Side-chain swaps in a minibinder for a DUF302 domain-containing protein

The target is a DUF302 domain-containing protein from Gammaproteobacteria.

Target sequence: MAMKTLKTILIVTLTTLILSACNMGSMMIHEEESHYDYGKTVETIKANAKATGWLVPKVYNFQASMLKHNQPDPGKISVLKLCKPEIAAQMLASDNNKYVSVMMPCSVSVYEKSDGKTYVASMNMGLMSKVMGSEVGPILKRVSEEDAEILSFLKEK

Starting binder: NVYSSASSPRQRRLAELLRRLAAVEAAGSSPENRRRAEELDRQLLDILEDSDDEDSSEEFNQEVLEEIQEFRRARQ

Every structure described here, and every gain or loss in binding, is computed rather than measured.

Trial 1. Once p.Asp50Thr + p.Leu65Ile is adopted, the binder is predicted to bind more tightly. In the loop between its second and third helices, Thr50 trades the aspartate's salt bridge with target Lys58 for contact with target Tyr60. In the third helix, the β-branched Ile65 lies against target Gln63, whereas leucine met Ala64. Better packing may outweigh the loss of the bridge and of binder Asp53's backbone hydrogen bond with target Val56, though neither swap is tested alone. This becomes the best design so far.

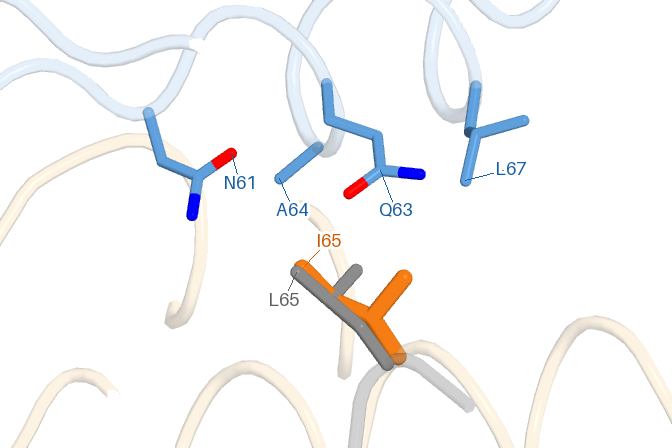
The p.Leu65Ile swap, old side chain gray and new orange, with target Asn61, Gln63, Ala64 and Leu67 in blue. Each close-up shows one of several predicted models, with close polar atoms joined by dashes; a bond that most other predictions lack is treated as absent in the text.

Trial 2. Computed for p.Leu45Met + p.Ser51Gln: weaker binding. Met45, in the second helix, covers target Ala64, Leu67 and Lys68 as leucine did. Gln51 retains the loop's backbone hydrogen bond with target Val59 and adds packing there, while binder Gln62 gains a hydrogen bond to target Lys76. These contacts do not explain the decline, and the pair is dropped.

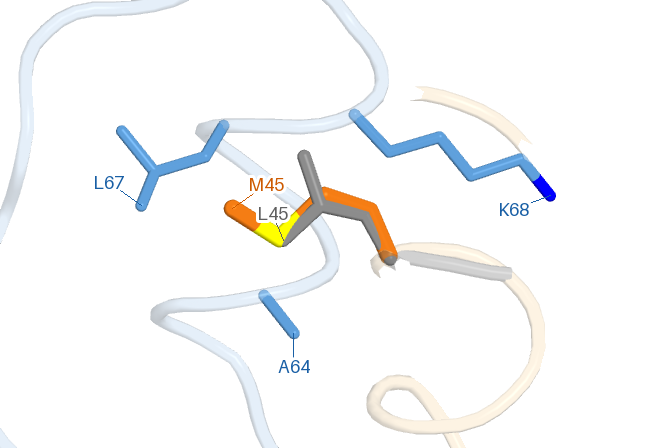
The p.Leu45Met swap beside target Ala64, Leu67 and Lys68.

Trial 3. With p.Asp52Gln + p.Ser57Arg + p.Gln69Asn, binding falls sharply, per model, and no reliable complex emerges. In the binder's loop, Asp52 had rested against target Lys58 and Ser57 had grazed target Glu43. Gln69, in the third helix, had touched target Leu67 and hydrogen-bonded to Asp73. Removing a charge beside lysine, adding bulk or shortening the amide's reach could each be responsible. None is kept.

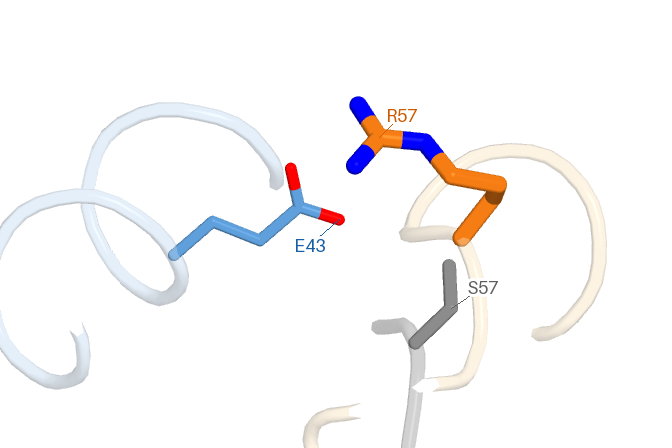
The p.Ser57Arg swap near target Glu43, overlaid on the earlier design's pose.

Trial 4. The p.Glu54Tyr + p.Glu58Leu + p.Gln69His variant is expected to bind much more loosely and is set aside. Its position on the target is uncertain, so only the old contacts offer clues. Binder Glu54, in the loop, skimmed target Lys50 and Leu55; Glu58, in the third helix, lay against target Val42. Leucine might seem a natural partner for valine, but this combination also removes negative charge and replaces Gln69's flexible amide with a ring.

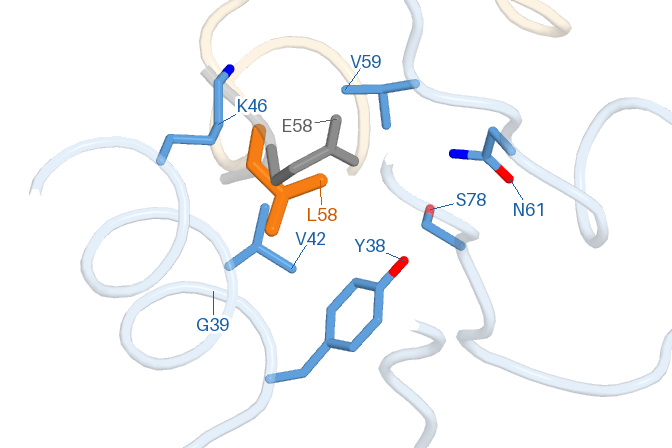
The p.Glu58Leu swap among target residues including Tyr38, Gly39, Val42 and Lys46.

Trial 5. Computed for p.Glu49Asp + p.Asp52Glu + p.Arg72Ala: weaker binding. Ending the second helix, the shorter Asp49 keeps the backbone bond to target Asn61 and the salt bridge to Lys68, but loses the hydrogen bond to Ser65. Ala72, in the third helix, gives up arginine's packing and hydrogen bond with target Leu67. These losses apparently outweigh new links from binder Glu52 to target Lys58 and binder Glu58 to target Asn61. The swaps are discarded.

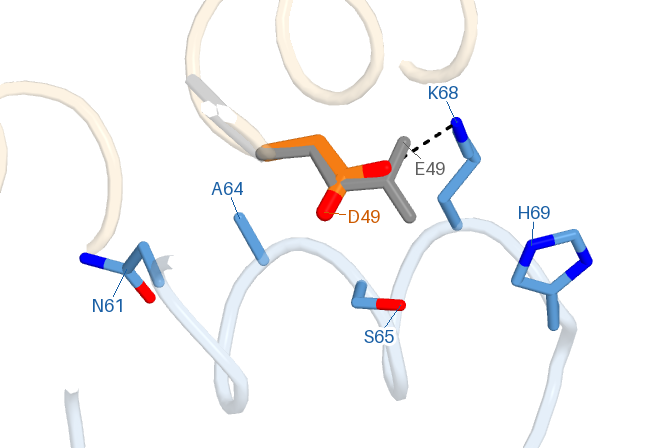
The p.Glu49Asp swap with target Asn61, Ala64, Ser65, Lys68 and His69.

Trial 6. Introducing p.Leu45Met + p.Thr50Met + p.Arg72Phe lowers binding steeply, per model, and the variant is dropped without a dependable docked structure. The swaps disturb the binder's contacts with the target's Ala64, Leu67 and Lys68 patch and with Tyr60. Phenylalanine cannot donate arginine's hydrogen bond to the backbone of target Leu67, one plausible cost among several.

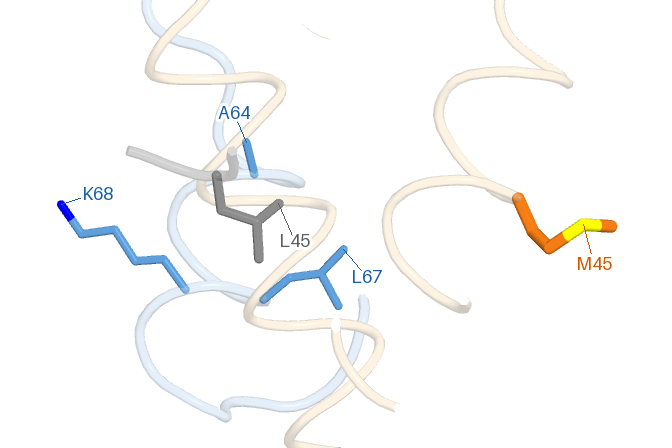
The p.Leu45Met swap by target Ala64, Leu67 and Lys68, overlaid on the earlier design's pose.

Trial 7. With p.Leu48Arg + p.Glu54Val in place, the binder is predicted to hold far more loosely, in no well-defined orientation. Leu48, in the second helix, only brushed target Asn61 and Ala64, and Glu54 was similarly peripheral, so lost contacts explain little. Leucine may instead support the binder's own fold. Both original residues stay.

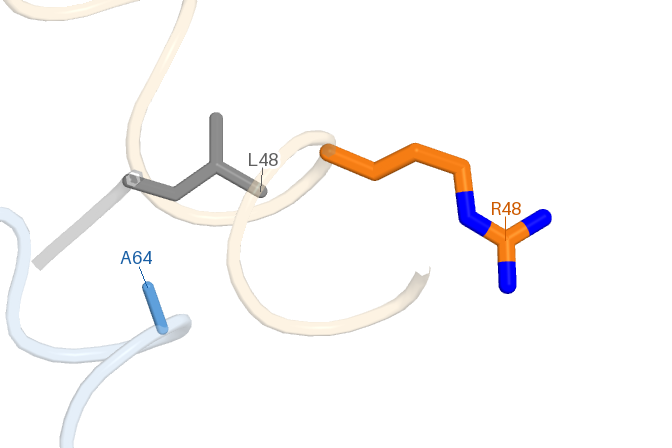
The p.Leu48Arg swap near target Ala64, overlaid on the earlier design's pose.

Trial 8. Computed for p.Leu45Met + p.Leu48Phe + p.Asp52Trp: much weaker binding, with no trustworthy placement. Aromatic rings replace the binder's leucine near target Ala64 and its aspartate beside target Lys58. Crowding or lost charge complementarity may be at work, although Met45 clouds the attribution. Nothing is carried forward.

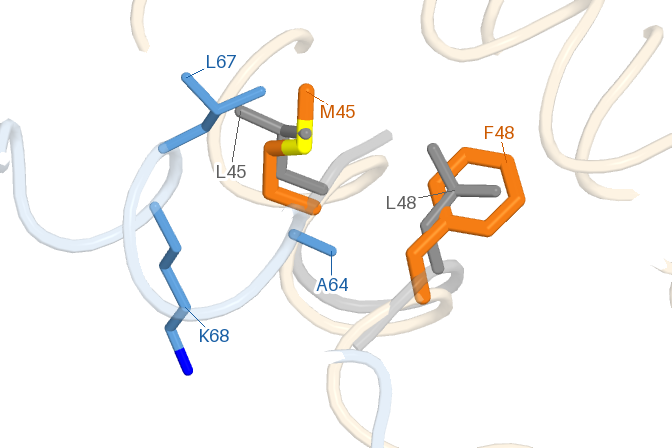
The p.Leu45Met and p.Leu48Phe swaps with target Ala64, Leu67 and Lys68.

Trial 9. Under p.Leu45Ala + p.Ser51Ala + p.Asp52Gly, binding drops, per model. Binder Ala45 still meets target Leu67 and Lys68 but no longer reaches Ala64. Gly52 leaves target Lys58 and merely skirts Val56 and Pro57. Ala51 preserves the bond with target Val59, which needs only backbone atoms. Thinner packing and a more flexible loop are plausible costs, and the variant is abandoned.

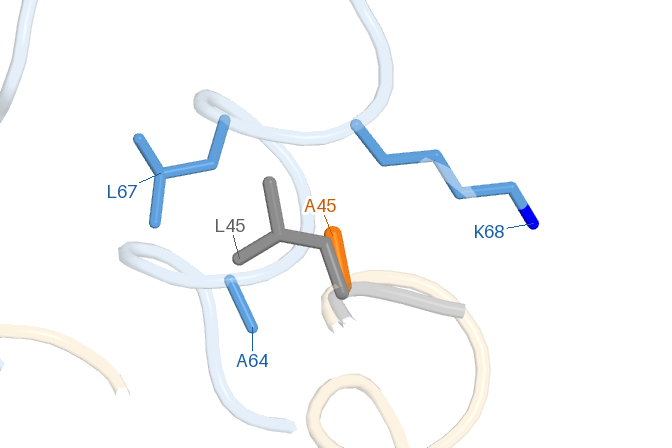
The p.Leu45Ala swap facing target Ala64, Leu67 and Lys68.

Trial 10. The p.Leu48Gln + p.Glu58Val variant is modelled as binding far more loosely, and its arrangement on the target is unresolved. Glutamine makes binder position 48 polar, while valine puts a β-branched side chain, generally unfavorable in helices, where glutamate met target Val42. Either could unsettle the binder, and neither is retained.

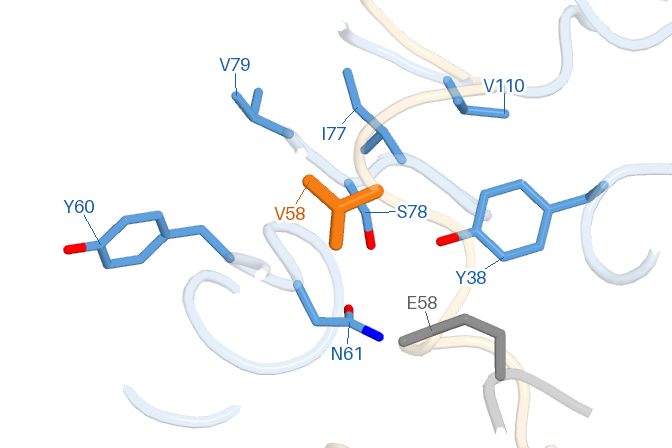
The p.Glu58Val swap overlaid on the earlier design's pose, with target residues including Tyr38, Tyr60, Asn61 and Ser78.

Trial 11. Computed for p.Glu32Ala + p.Asp53Ala + p.Gln69Leu: tighter binding. Binder Asp53 had no lasting contact, whereas Ala53 nestles against target Val56 and hydrogen-bonds through its backbone to Lys46. Leu69 surrenders the hydrogen bond to target Asp73 but offers target Leu67 a fully nonpolar partner. Position 32, in the second helix, remains outside the interface. The gain plausibly reflects better hydrophobic matching, and the variant becomes the best design so far.

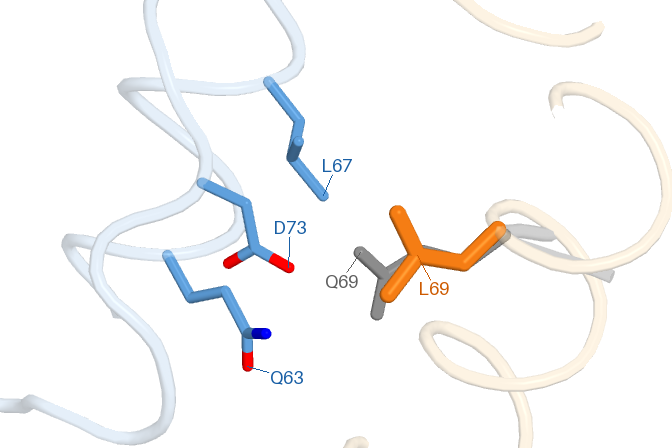
The p.Gln69Leu swap with target Gln63, Leu67 and Asp73.

Trial 12. With p.Asp52Leu + p.Ile65Asn + p.Arg72Phe, binding drops heavily, per model, leaving no credible complex. Binder Asp52 by now forms a salt bridge with target Lys58, which leucine cannot replace. The other swaps remove the isoleucine against target Gln63 and the arginine bonded to target Leu67. Each forfeits chemistry that suited its site, and all are rejected.

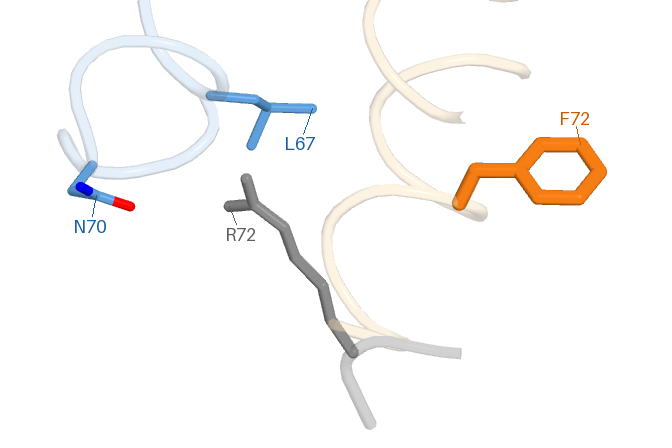
The p.Arg72Phe swap near target Leu67 and Asn70, overlaid on the earlier design's pose.

Trial 13. Given p.Leu48Gln + p.Ile65Glu, the binder is expected to bind much more loosely and cannot be placed with assurance. Polar groups replace aliphatic ones near target Ala64 and Gln63, and may be costly to shield from water. Every variant lacking binder Leu48 has failed to dock convincingly, though always alongside other swaps. This pair is also dropped.

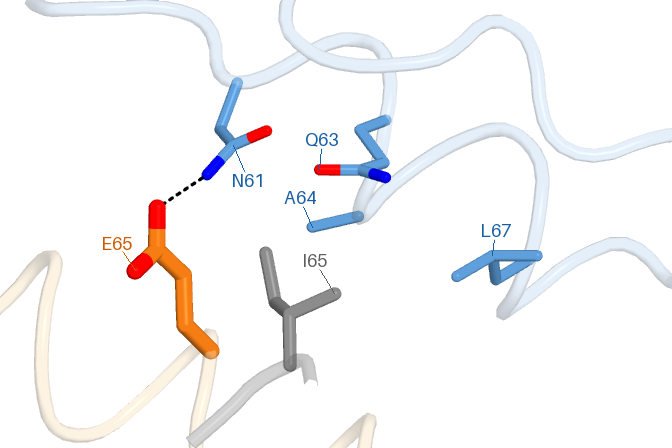
The p.Ile65Glu swap with target Asn61, Gln63, Ala64 and Leu67.

Trial 14. Computed for p.Arg42Tyr + p.Glu58Ala: tighter binding. In the binder's second helix, Arg42 made no persistent contact; Tyr42 lies along target Lys68 and removes a potentially repulsive charge. Ala58 keeps contact with target Val42, adds Gly39 and forms a backbone hydrogen bond to Glu43. A small side chain may let the helices approach closely, consistent with the earlier leucine and valine results. The swaps share the credit and enter the best design so far.

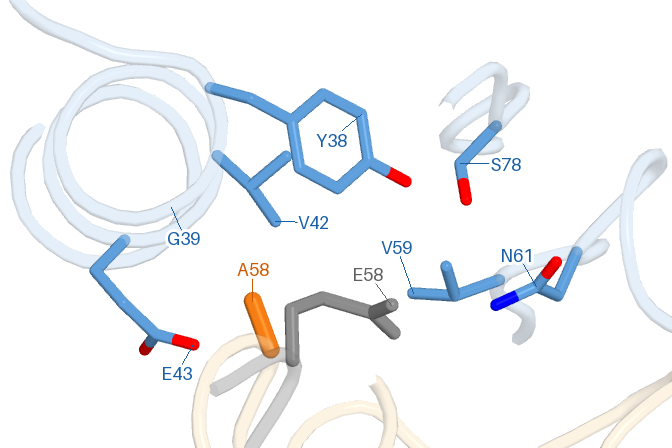
The p.Glu58Ala swap among target residues including Tyr38, Gly39, Val42 and Glu43.

Trial 15. With p.Thr50Tyr + p.Ser51Ile + p.Ala58Asp, binding declines steeply, per model. Binder Tyr50 spans target Lys58 and Tyr60, Ile51 keeps the backbone bond to target Val59, and binder Glu49 and Gln62 gain contacts with target Tyr60 and Tyr38, respectively. However, Asp58 exchanges target Gly39 and Val42 for Tyr38 and brings negative charge near Glu43. That mismatch may outweigh the additions, and the variant is discarded.

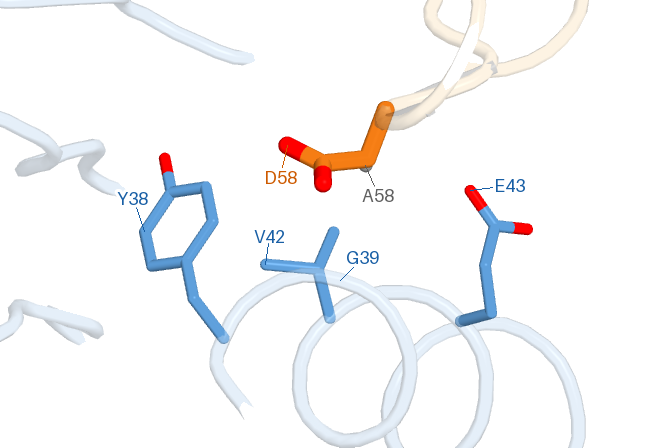
The p.Ala58Asp swap with target Tyr38, Gly39, Val42 and Glu43.

Trial 16. Once p.Arg36Glu + p.Tyr42Arg + p.Ile65Phe is introduced, the binder is predicted to bind far more loosely. Binder Phe65 spreads across target Asn61, Gln63, Ala64 and Leu67, but Arg42 scarcely reaches target Lys68, and binder Asp46 loses its packing against that lysine. Position 36, in the second helix, stays clear of the target. Weakened support around Lys68, or crowding by the ring, could account for the loss. None is adopted.

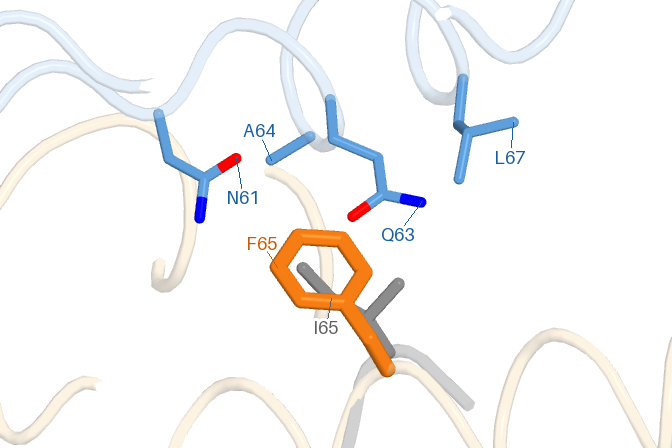
The p.Ile65Phe swap with target Asn61, Gln63, Ala64 and Leu67.

Trial 17. Computed for p.Asp46Ser + p.Ser51Asp + p.Gln62Lys: much weaker binding. Ser46, in the second helix, reduces a salt bridge with target Lys68 to a hydrogen bond. Lys62, in the third, loses glutamine's hydrogen bond to target Gln63 and sets a positive charge against target Lys76. Asp51 maintains the backbone bond with target Val59. Poorer electrostatics is a likely explanation, and the swaps are left behind.

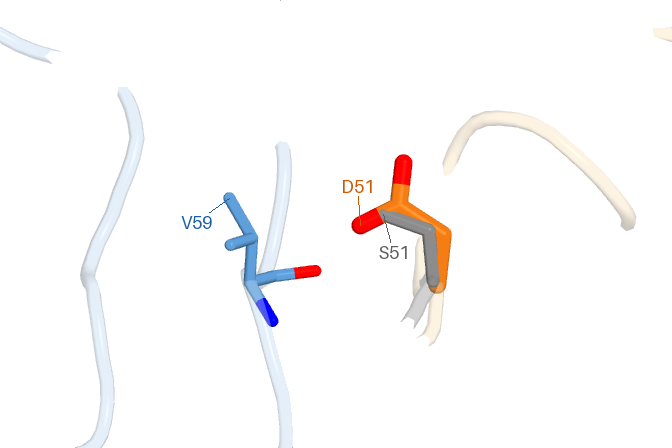
The p.Ser51Asp swap beside target Val59.

Trial 18. Under p.Thr50Asp + p.Ala58Pro + p.Leu69Ala, binding falls, per model. Binder Asp50 regains its salt bridge with target Lys58, but Asp52 loses its own, so the bridge merely changes hands. Pro58 still contacts target Gly39 and Val42 but, lacking an amide hydrogen, cannot donate the backbone bond to Glu43. Ala69 falls short of target Leu67. These losses fit the decline, and the variant is not kept.

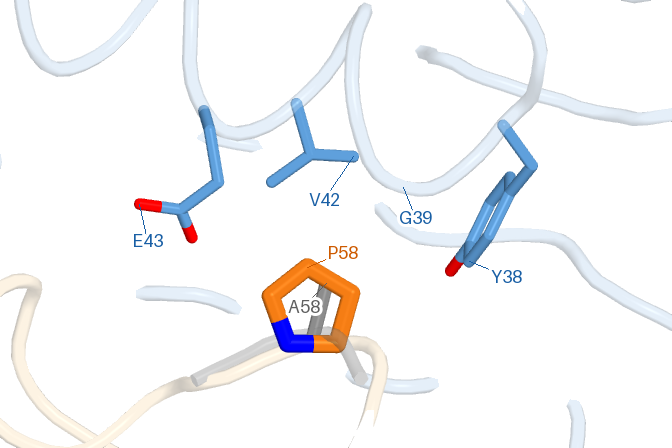
The p.Ala58Pro swap with target Tyr38, Gly39, Val42 and Glu43.

Trial 19. With p.Asn1Ser + p.Asp41Glu + p.Asn61Asp, the binder is predicted to bind more tightly. These residues, at its amino terminus and in its second and third helices, make no stable target contact before or after, so contacts do not explain the gain. Helix stability or overall charge might contribute. All are kept.

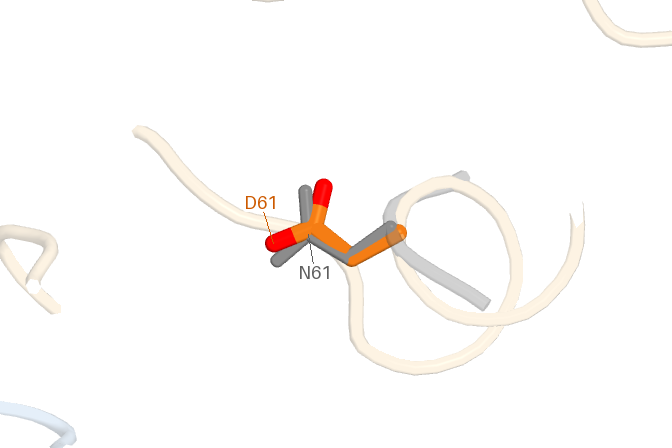
The p.Asn61Asp swap, with no target residue near enough to be drawn.

The design from trial 19 is the best overall, also carrying the swaps from trials 1, 11 and 14. Its interface is modelled with confidence, and its predicted binding is far stronger than the starting binder's.

Final binder: SVYSSASSPRQRRLAELLRRLAAVEAAGSSPANRRRAEELEYQLLDILETSDAEDSSAEFDQEVIEEILEFRRARQ

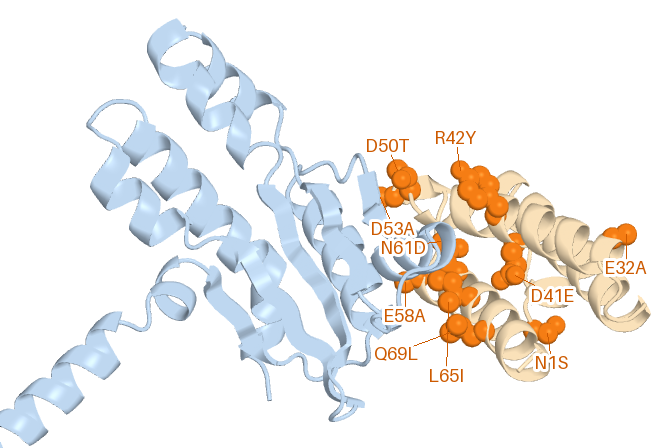
The final complex, target pale blue and binder pale orange, with side chains that differ from the start as orange spheres.

Because the swaps came in groups, preferences at single positions remain inferences. Around target Lys68, the predictions favor acidic binder residues at 46 and 49, tyrosine at 42 and leucine at 45, which also covers target Ala64 and Leu67. Glutamate at 49 has the reach to bond with target Ser65 as well.

Along the target's strand, they favor backbone hydrogen bonds from binder positions 49 and 51, with Thr50 against target Tyr60 and Asp52 paired with target Lys58. Small residues suit binder positions 53 and 58, whose backbones bond to target Lys46 and Glu43. Further along the third helix, they favor neutral, polar Gln62 near target Gln63 and Lys76, aliphatic Ile65 against target Gln63, and Leu69 and Arg72 on target Leu67, the arginine bonding to its backbone.

The predictions argue against replacing binder Leu48, removing the acid at 52, placing positive charge beside the target's lysines, putting larger side chains or proline at 58, and using polar or aromatic residues at 65. Added contacts alone do not ensure better predicted binding.